Designing a minibinder for bacterial single-stranded DNA-binding protein

The target is bacterial single-stranded DNA-binding protein, which coats and protects exposed single strands of DNA. The site is a surface of beta strands, together with a loop near the start of the chain.

Target sequence: MATINQIPMTIMGNIVKDLEPKRTAGGKTVITFRVAQTSSTERNGKWEDGETTFIRCVAYGVLADHMIASGIRKGTRVIVTGRFVQRDWQTETGEKRSSFELNADDIGASIRYATVQIAKANESTAAQPTPQSQPTQPAQPVQQAKDDPWSDAVQDHFAEPQEPAF

Starting binder, a helical design of 65 residues: SSEANRRRAETLRQALAIIEANGMSEEDAEEQLELLAKILYAQYGSRNAFGYQRYYLYEFRRRRQ

Modelled complex:
Amino acid sequence: MATINQIPMTIMGNIVKDLEPKRTAGGKTVITFRVAQTSSTERNGKWEDGETTFIRCVAYGVLADHMIASGIRKGTRVIVTGRFVQRDWQTETGEKRSSFELNADDIGASIRYATVQIAKANESTAAQPTPQSQPTQPAQPVQQAKDDPWSDAVQDHFAEPQEPAF
Amino acid sequence: SSEANRRRAETLRQALAIIEANGMSEEDAEEQLELLAKILYAQYGSRNAFGYQRYYLYEFRRRRQ
């Protein structure tokens, strides 16, 4: 219902330049960014890089904050899922222009060619999973398998992925 | 046609519907339909996306006459 004027899409490609966060009037972070998507074509039995398509994307709020905290930057390969919407604007000379922009619902760093570190959104307190009475810095990051909130989550059915059917 | 062809056609049909509802100029509409076709080509590897792009651009122009 609410998606009548939107096109759902998932894209994958590389961030074109370092992120430049801005604030909305309501104080939420907004990041507009471009993703370079390069097609591959088979030619003469070999795969070659084809044309690159640049896709304008936007992320708001907590998602944008987490992009920065996660270290997403120029060259990071990302997967963006979201919805294309029409954006209208005017040039300096008053000419009316319109384009599609991908409003990100979620974004992830692609791990096809890189590794990632996973941390909870409130990780700033994770260095103190210790009792409050511990005066020394918790230098033992390998805390434990006991009473860790993650322990209950490890039974969450990480089933081995099925090989995709083409 | 295949499921991939249905997805390509539906995406470009949805784009035309948005363009007509919001009054995009012909120049911008051509640009955005081409953008979507390029994205779909990169994902599916088939140039059928450009056939649908041309068809829906033709429909856009025809409906405005």

The site offers nonpolar side chains, including Ile55, Phe84 and Phe100, alongside polar and charged ones such as Glu51, Gln86 and Arg97. Every structure and outcome here is a computed prediction, untested by experiment. Each round makes one or two swaps in the best binder so far, called the reference.

Do Q32M in helix 2 and E59L in helix 3 together tend to improve or spoil binding?

Result: They are predicted to spoil it badly. In the reference, binder Gln32 lies against target Ser99 and Phe100 and hydrogen-bonds to the latter's backbone, while binder Glu59 has no steady contact. The variant has no reliable placement. Methionine's side chain cannot make that bond, a plausible cause, though this round cannot separate the swaps.

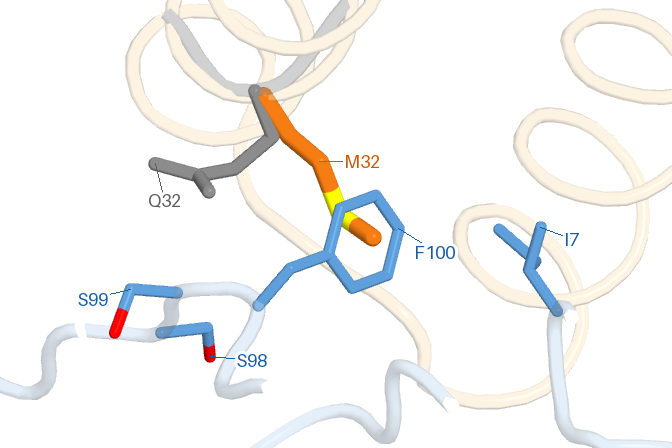
Q32M laid onto the reference pose, with the old side chain gray, the new one orange, and target Ile7, Ser98, Ser99 and Phe100 blue. Each close-up shows one of several predicted models, with close polar atoms joined by dashes; the text goes by what most predictions agree on, which may be fewer bonds.

How would binding shift if the binder took on S25P, in the loop between its first two helices?

Result: It would probably not shift. Binder Ser25 has no lasting contact, whereas proline rests against target Lys96. The added contact brings no evident benefit, and the reference stays.

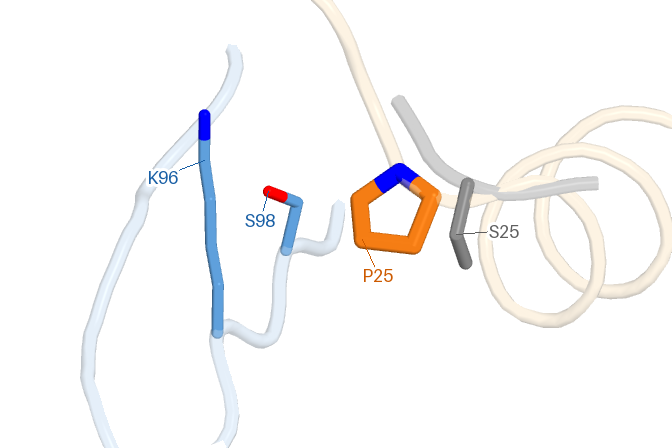
S25P beside target Lys96 and Ser98.

Relative to the reference, does E59L alone make a tighter or a looser binder?

Result: Tighter, by prediction, and it becomes the reference. Neither side chain holds a target contact, and binder Lys38 even loses its packing against target Thr53, so the contacts do not explain the gain. The outcome does point to Q32M as the trouble in the first round.

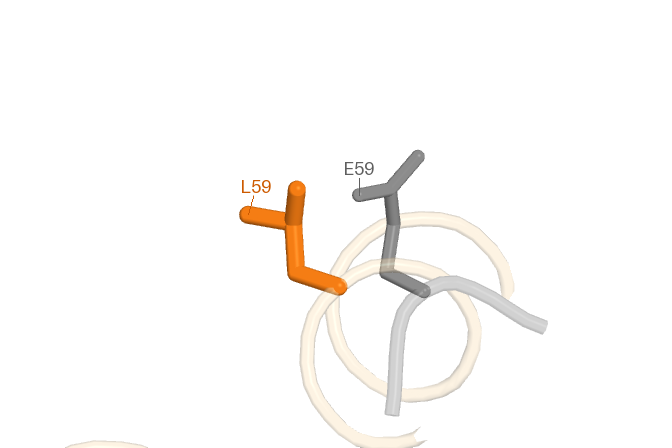
E59L, with no target residue near enough to draw.

With Leu59 now in the binder, does the loop swap S25P tend to improve or spoil binding?

Result: It seems to do neither in the model, and is set aside. Where serine had no steady partner, proline grazes target Lys96, Arg97 and Ser98. The pose moves, and the binder loses both Gly23's backbone hydrogen bond to target Gln86 and Glu31's salt bridge to target Arg97.

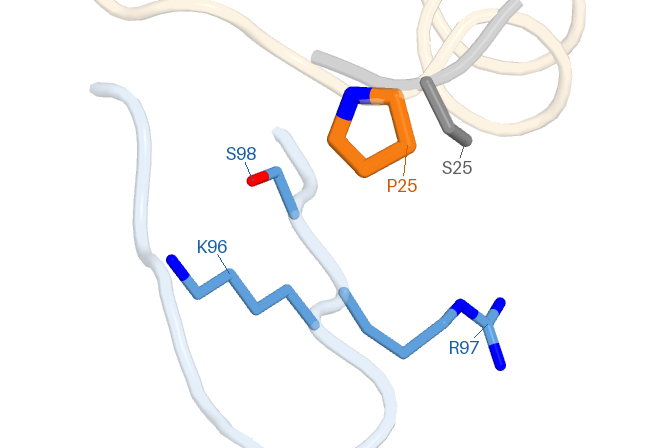
S25P near target Lys96, Arg97 and Ser98, with the old binder laid onto the new pose.

What would happen to binding with L35F in helix 2 and Y58R in helix 3?

Result: It would likely weaken sharply. Binder Leu35 only brushes target Thr53 and Phe54, and binder Tyr58 has no steady contact. The variant yields no dependable pose, and either the bulkier ring or the new charge could be responsible.

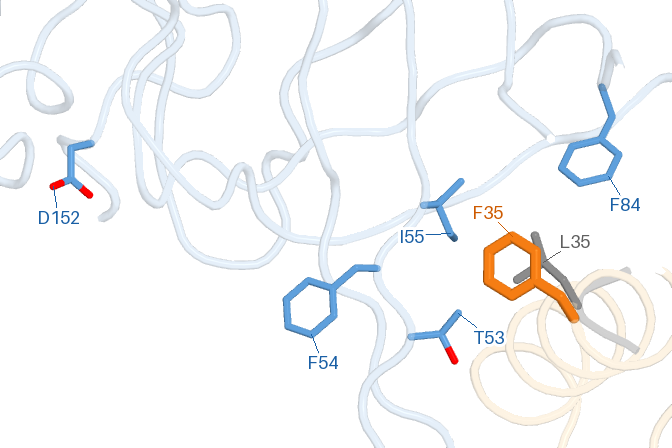
L35F among target Thr53, Phe54, Ile55 and Phe84.

Is the binder tighter or looser with Y58R alone?

Result: Far looser, the model predicts, with no trustworthy pose. Since binder Tyr58 has no steady target contact to lose, the interface offers no explanation. An indirect effect on the helices of this particular reference is possible.

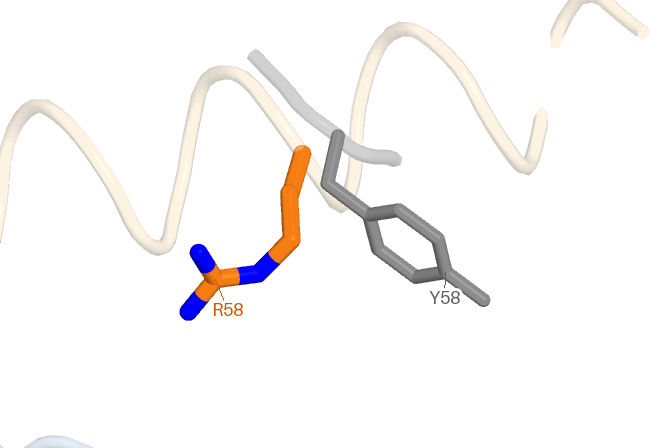
Y58R, with no target residue close enough to show.

Does D28T, in helix 2, tend to help or harm binding?

Result: It is expected to harm it greatly. Binder Asp28 sits against target Arg97 and Ser98, forming a salt bridge with the first and a hydrogen bond to the backbone of the second. With threonine, the binder cannot be placed reliably. A neutral, branched side chain probably cannot do both jobs of the carboxylate.

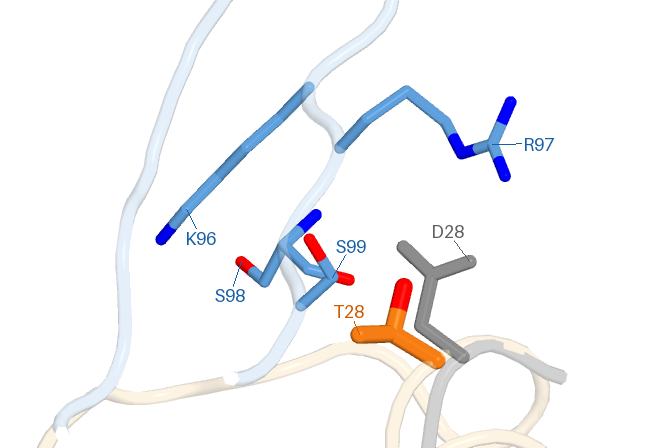
D28T overlaid on the reference pose beside target Lys96, Arg97, Ser98 and Ser99.

How would binding respond if D28T came with A42Y, farther along helix 2?

Result: It would likely fall steeply. Binder Ala42 only skims target Gln37, and no convincing pose emerges for the variant. Losing the aspartate's bonds may be explanation enough. Tyrosine provides no rescue, but its own effect is unknown.

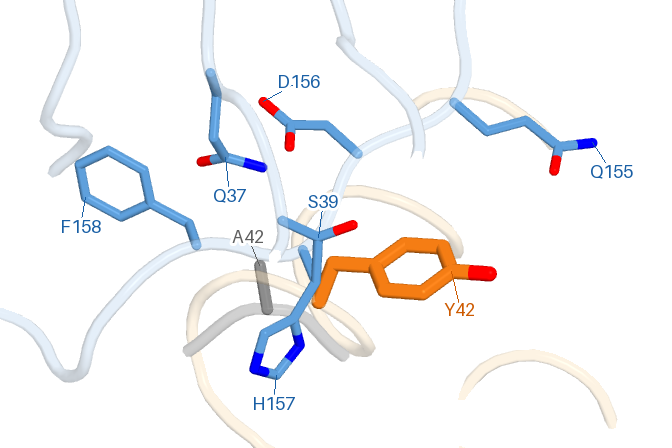
A42Y overlaid on the reference pose, with target residues including Gln37, Ser39 and His157.

Does I19S, in helix 1, give a tighter or a looser binder than the reference?

Result: Much looser, as computed. Binder Ile19 presses against target Phe100, which serine hardly reaches. As the pose shifts, target Gln86 trades its hydrogen bond with binder Gly23 for one with binder Asn22, and binder Ala42 meets target Ser39. These gains apparently cannot replace nonpolar cover for the aromatic ring.

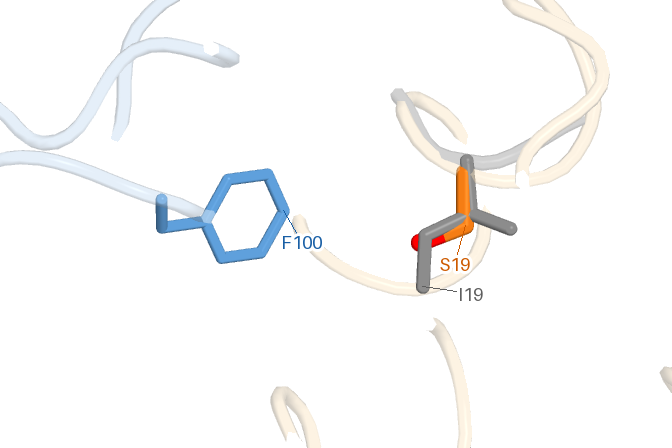
I19S beside target Phe100, with the old binder laid onto the new pose.

Would you expect N22S, also in helix 1, to improve or spoil binding?

Result: It is predicted to spoil it severely. Binder Asn22 rests against target Gln86, and the serine variant finds no dependable placement. The shorter side chain may fail to reach that glutamine.

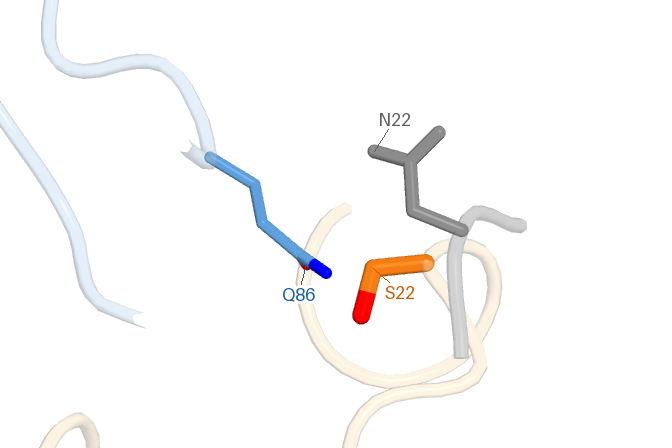
N22S overlaid on the reference pose beside target Gln86.

How would binding shift with Q32F in helix 2?

Result: It would likely weaken a great deal. Phenylalanine nestles against target Ile7, Phe84 and Phe100 but gives up glutamine's hydrogen bond to the Phe100 backbone. The pose moves: binder Asn22, Leu35 and Lys38 gain contacts, while binder Ala15 and Ile19 leave target Phe100 and binder Ile18 leaves target Gln6. Together with Q32M, this suggests that nonpolar bulk is a poor substitute for an amide that holds the helix in register.

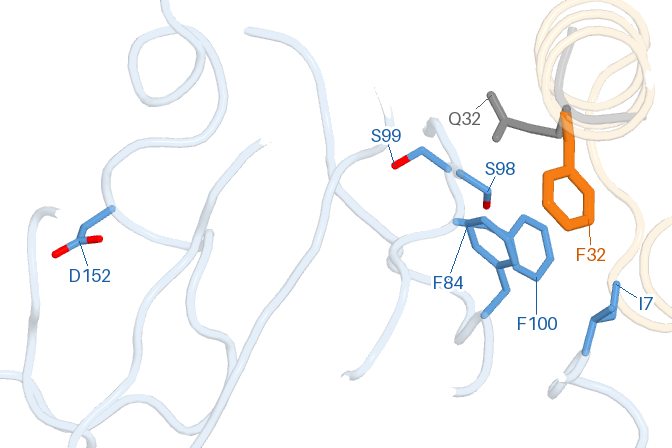
Q32F among target Ile7, Phe84, Ser99 and Phe100.

Is the variant with Y41K, in helix 2, a tighter or a looser binder?

Result: Tighter, the model predicts, and the swap is carried forward. Binder Tyr41 has no steady contact in the reference, whereas lysine forms a salt bridge with target Glu51. Its long, positively charged side chain seems well suited to reaching that acid.

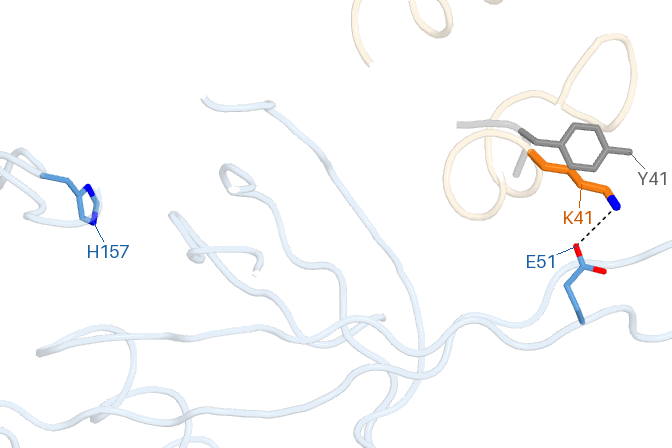
Y41K with target Glu51 and His157.

Now that the binder carries Lys41, does I19S tend to improve or spoil binding?

Result: Predicted binding again suffers badly, this time without a reliable pose. The new salt bridge does not appear to make binder Ile19's packing against target Phe100 dispensable.

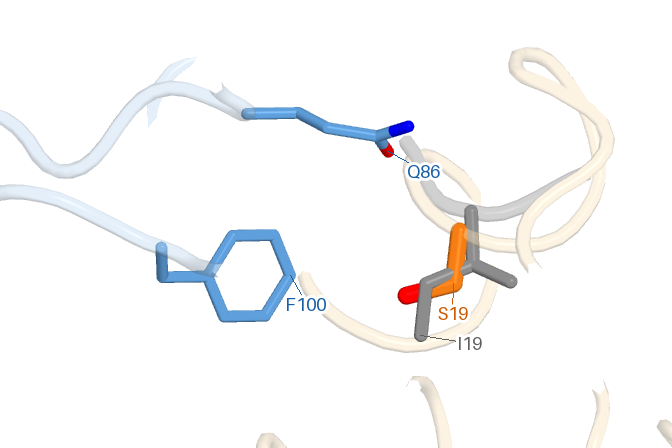
I19S overlaid on the reference pose near target Gln86 and Phe100.

What would D28N and L36I, both in helix 2, do to binding?

Result: It would probably weaken drastically. Binder Asp28 bonds to target Arg97 and Ser98, and binder Leu36 lies against target Phe84 and Phe100. The variant has no credible pose. Asparagine removes the charge, while isoleucine moves a branch closer to the backbone, so either modest change could upset the fit.

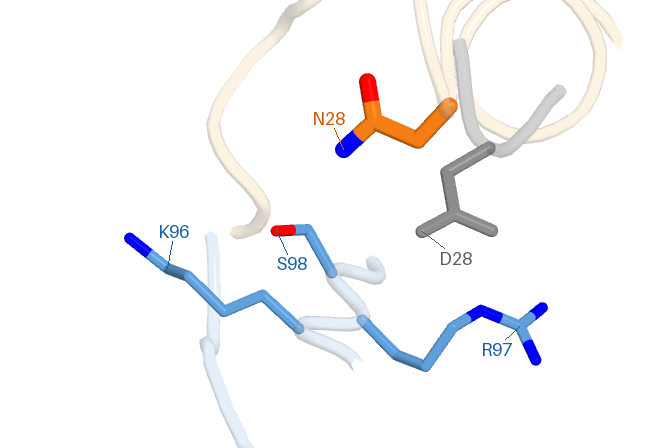
D28N overlaid on the reference pose beside target Lys96, Arg97 and Ser98.

Compared with the reference, is L35F alone tighter or looser?

Result: Far looser, by prediction. Binder Leu35 makes only glancing contact with target Thr53 and Phe54, yet phenylalanine leaves the binder's placement uncertain. Light contact need not mean spare room, and the ring may be too large here.

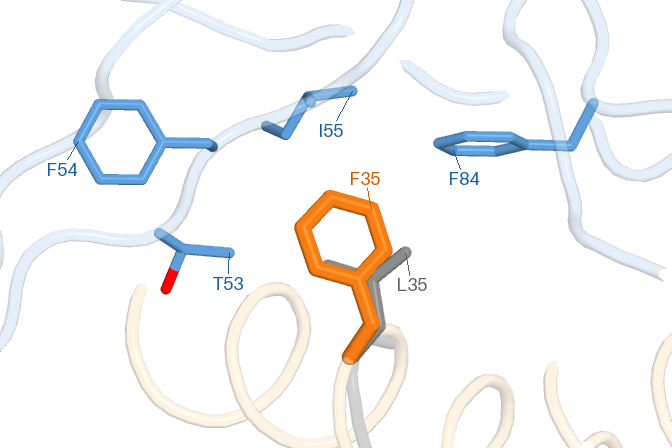
L35F overlaid on the reference pose among target Thr53, Phe54, Ile55 and Phe84.

Do L35P and K38E, both in helix 2, tend to help or harm binding?

Result: They are expected to harm it greatly, and no reliable pose remains. In the reference, binder Leu35 brushes target Thr53 and Phe54, and binder Lys38 skims target Gln37, Glu51 and Thr53. Proline may disrupt the helix and glutamate may repel target Glu51, but neither is tested alone.

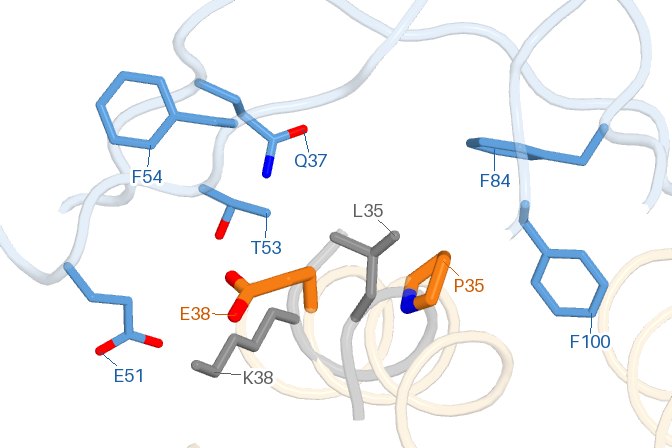
L35P and K38E overlaid on the reference pose near target Gln37, Glu51, Thr53 and Phe54.

How would binding shift if the binder took on A42G in helix 2 and Y58R in helix 3?

Result: It would probably strengthen, and both swaps enter the reference. Binder Ala42 sits against target Gln37 and Ser39, which glycine only grazes, and binder position 58 still has no steady contact. The backbone of binder Ile39 gains a hydrogen bond to target Gln37, although binder Glu27 comes near the like charge of target Glu95. Removing a methyl group may let the helix settle differently, but neither swap can claim the credit. Y58R fared badly before, so its effect seems to depend on context, perhaps binder Gly42 or Lys41.

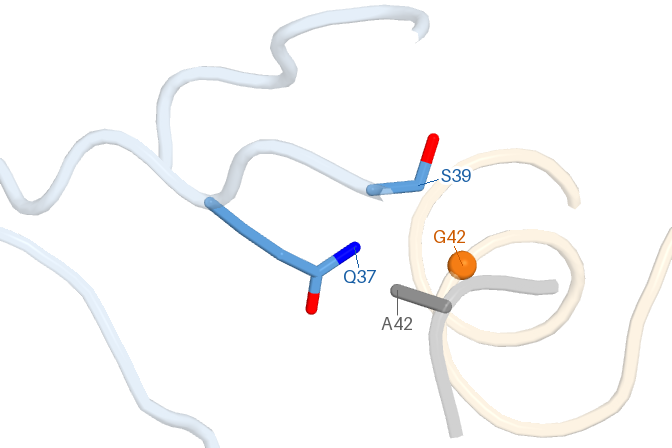
A42G beside target Gln37 and Ser39.

Does L59E, restoring the original residue in helix 3, make a tighter or a looser binder?

Result: Neither; predicted affinity roughly matches the reference, which keeps leucine. Both side chains lack steady target contacts. Leucine's earlier advantage does not show in this background, and the contacts do not say why.

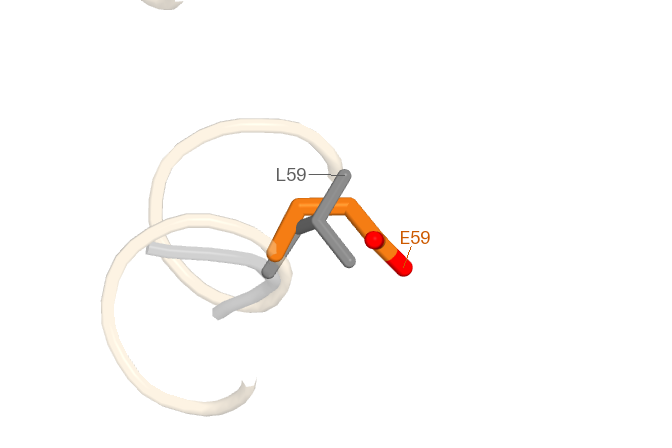
L59E, with no target residue within drawing range.

The best design overall carries Y41K, A42G, Y58R and E59L. It is predicted to bind far better than the starting design, with a confidently modelled interface.

Final sequence: SSEANRRRAETLRQALAIIEANGMSEEDAEEQLELLAKILKGQYGSRNAFGYQRYYLRLFRRRRQ

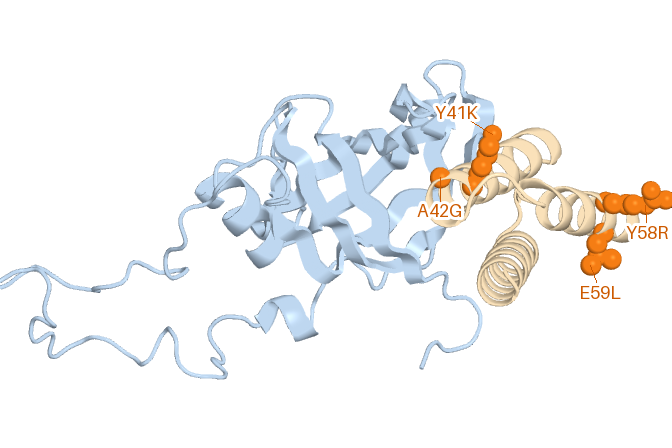
The final complex, with the target pale blue, the binder pale orange, and side chains that differ from the start as orange spheres.

What, then, does this target want from a binder? The predictions favor nonpolar cover for target Phe100, supplied by binder Ala15, Ile18, Ile19 and Leu36, with the most direct evidence for a sizeable hydrophobic side chain at position 19. Binder Ile39 extends the patch over target Met9, Ile55 and Phe84, though no swap tests it.

Around that patch, they favor specific polar partners: binder Gln32 for the backbone of target Phe100, binder Asp28 for target Arg97 and Ser98, binder Asn22 for target Gln86, and binder Lys41 for target Glu51. The binder's Gly42 and Arg58 are supported only as a pair alongside Lys41, and its Leu59 helps in one background while making little difference in another.

The predictions disfavor serine at binder position 19 or 22, nonpolar replacements at 32, loss of the acid at 28, phenylalanine at 35, and proline at 35 combined with glutamate at 38. Extra packing appears to be a poor trade when it costs a hydrogen bond to the target's backbone.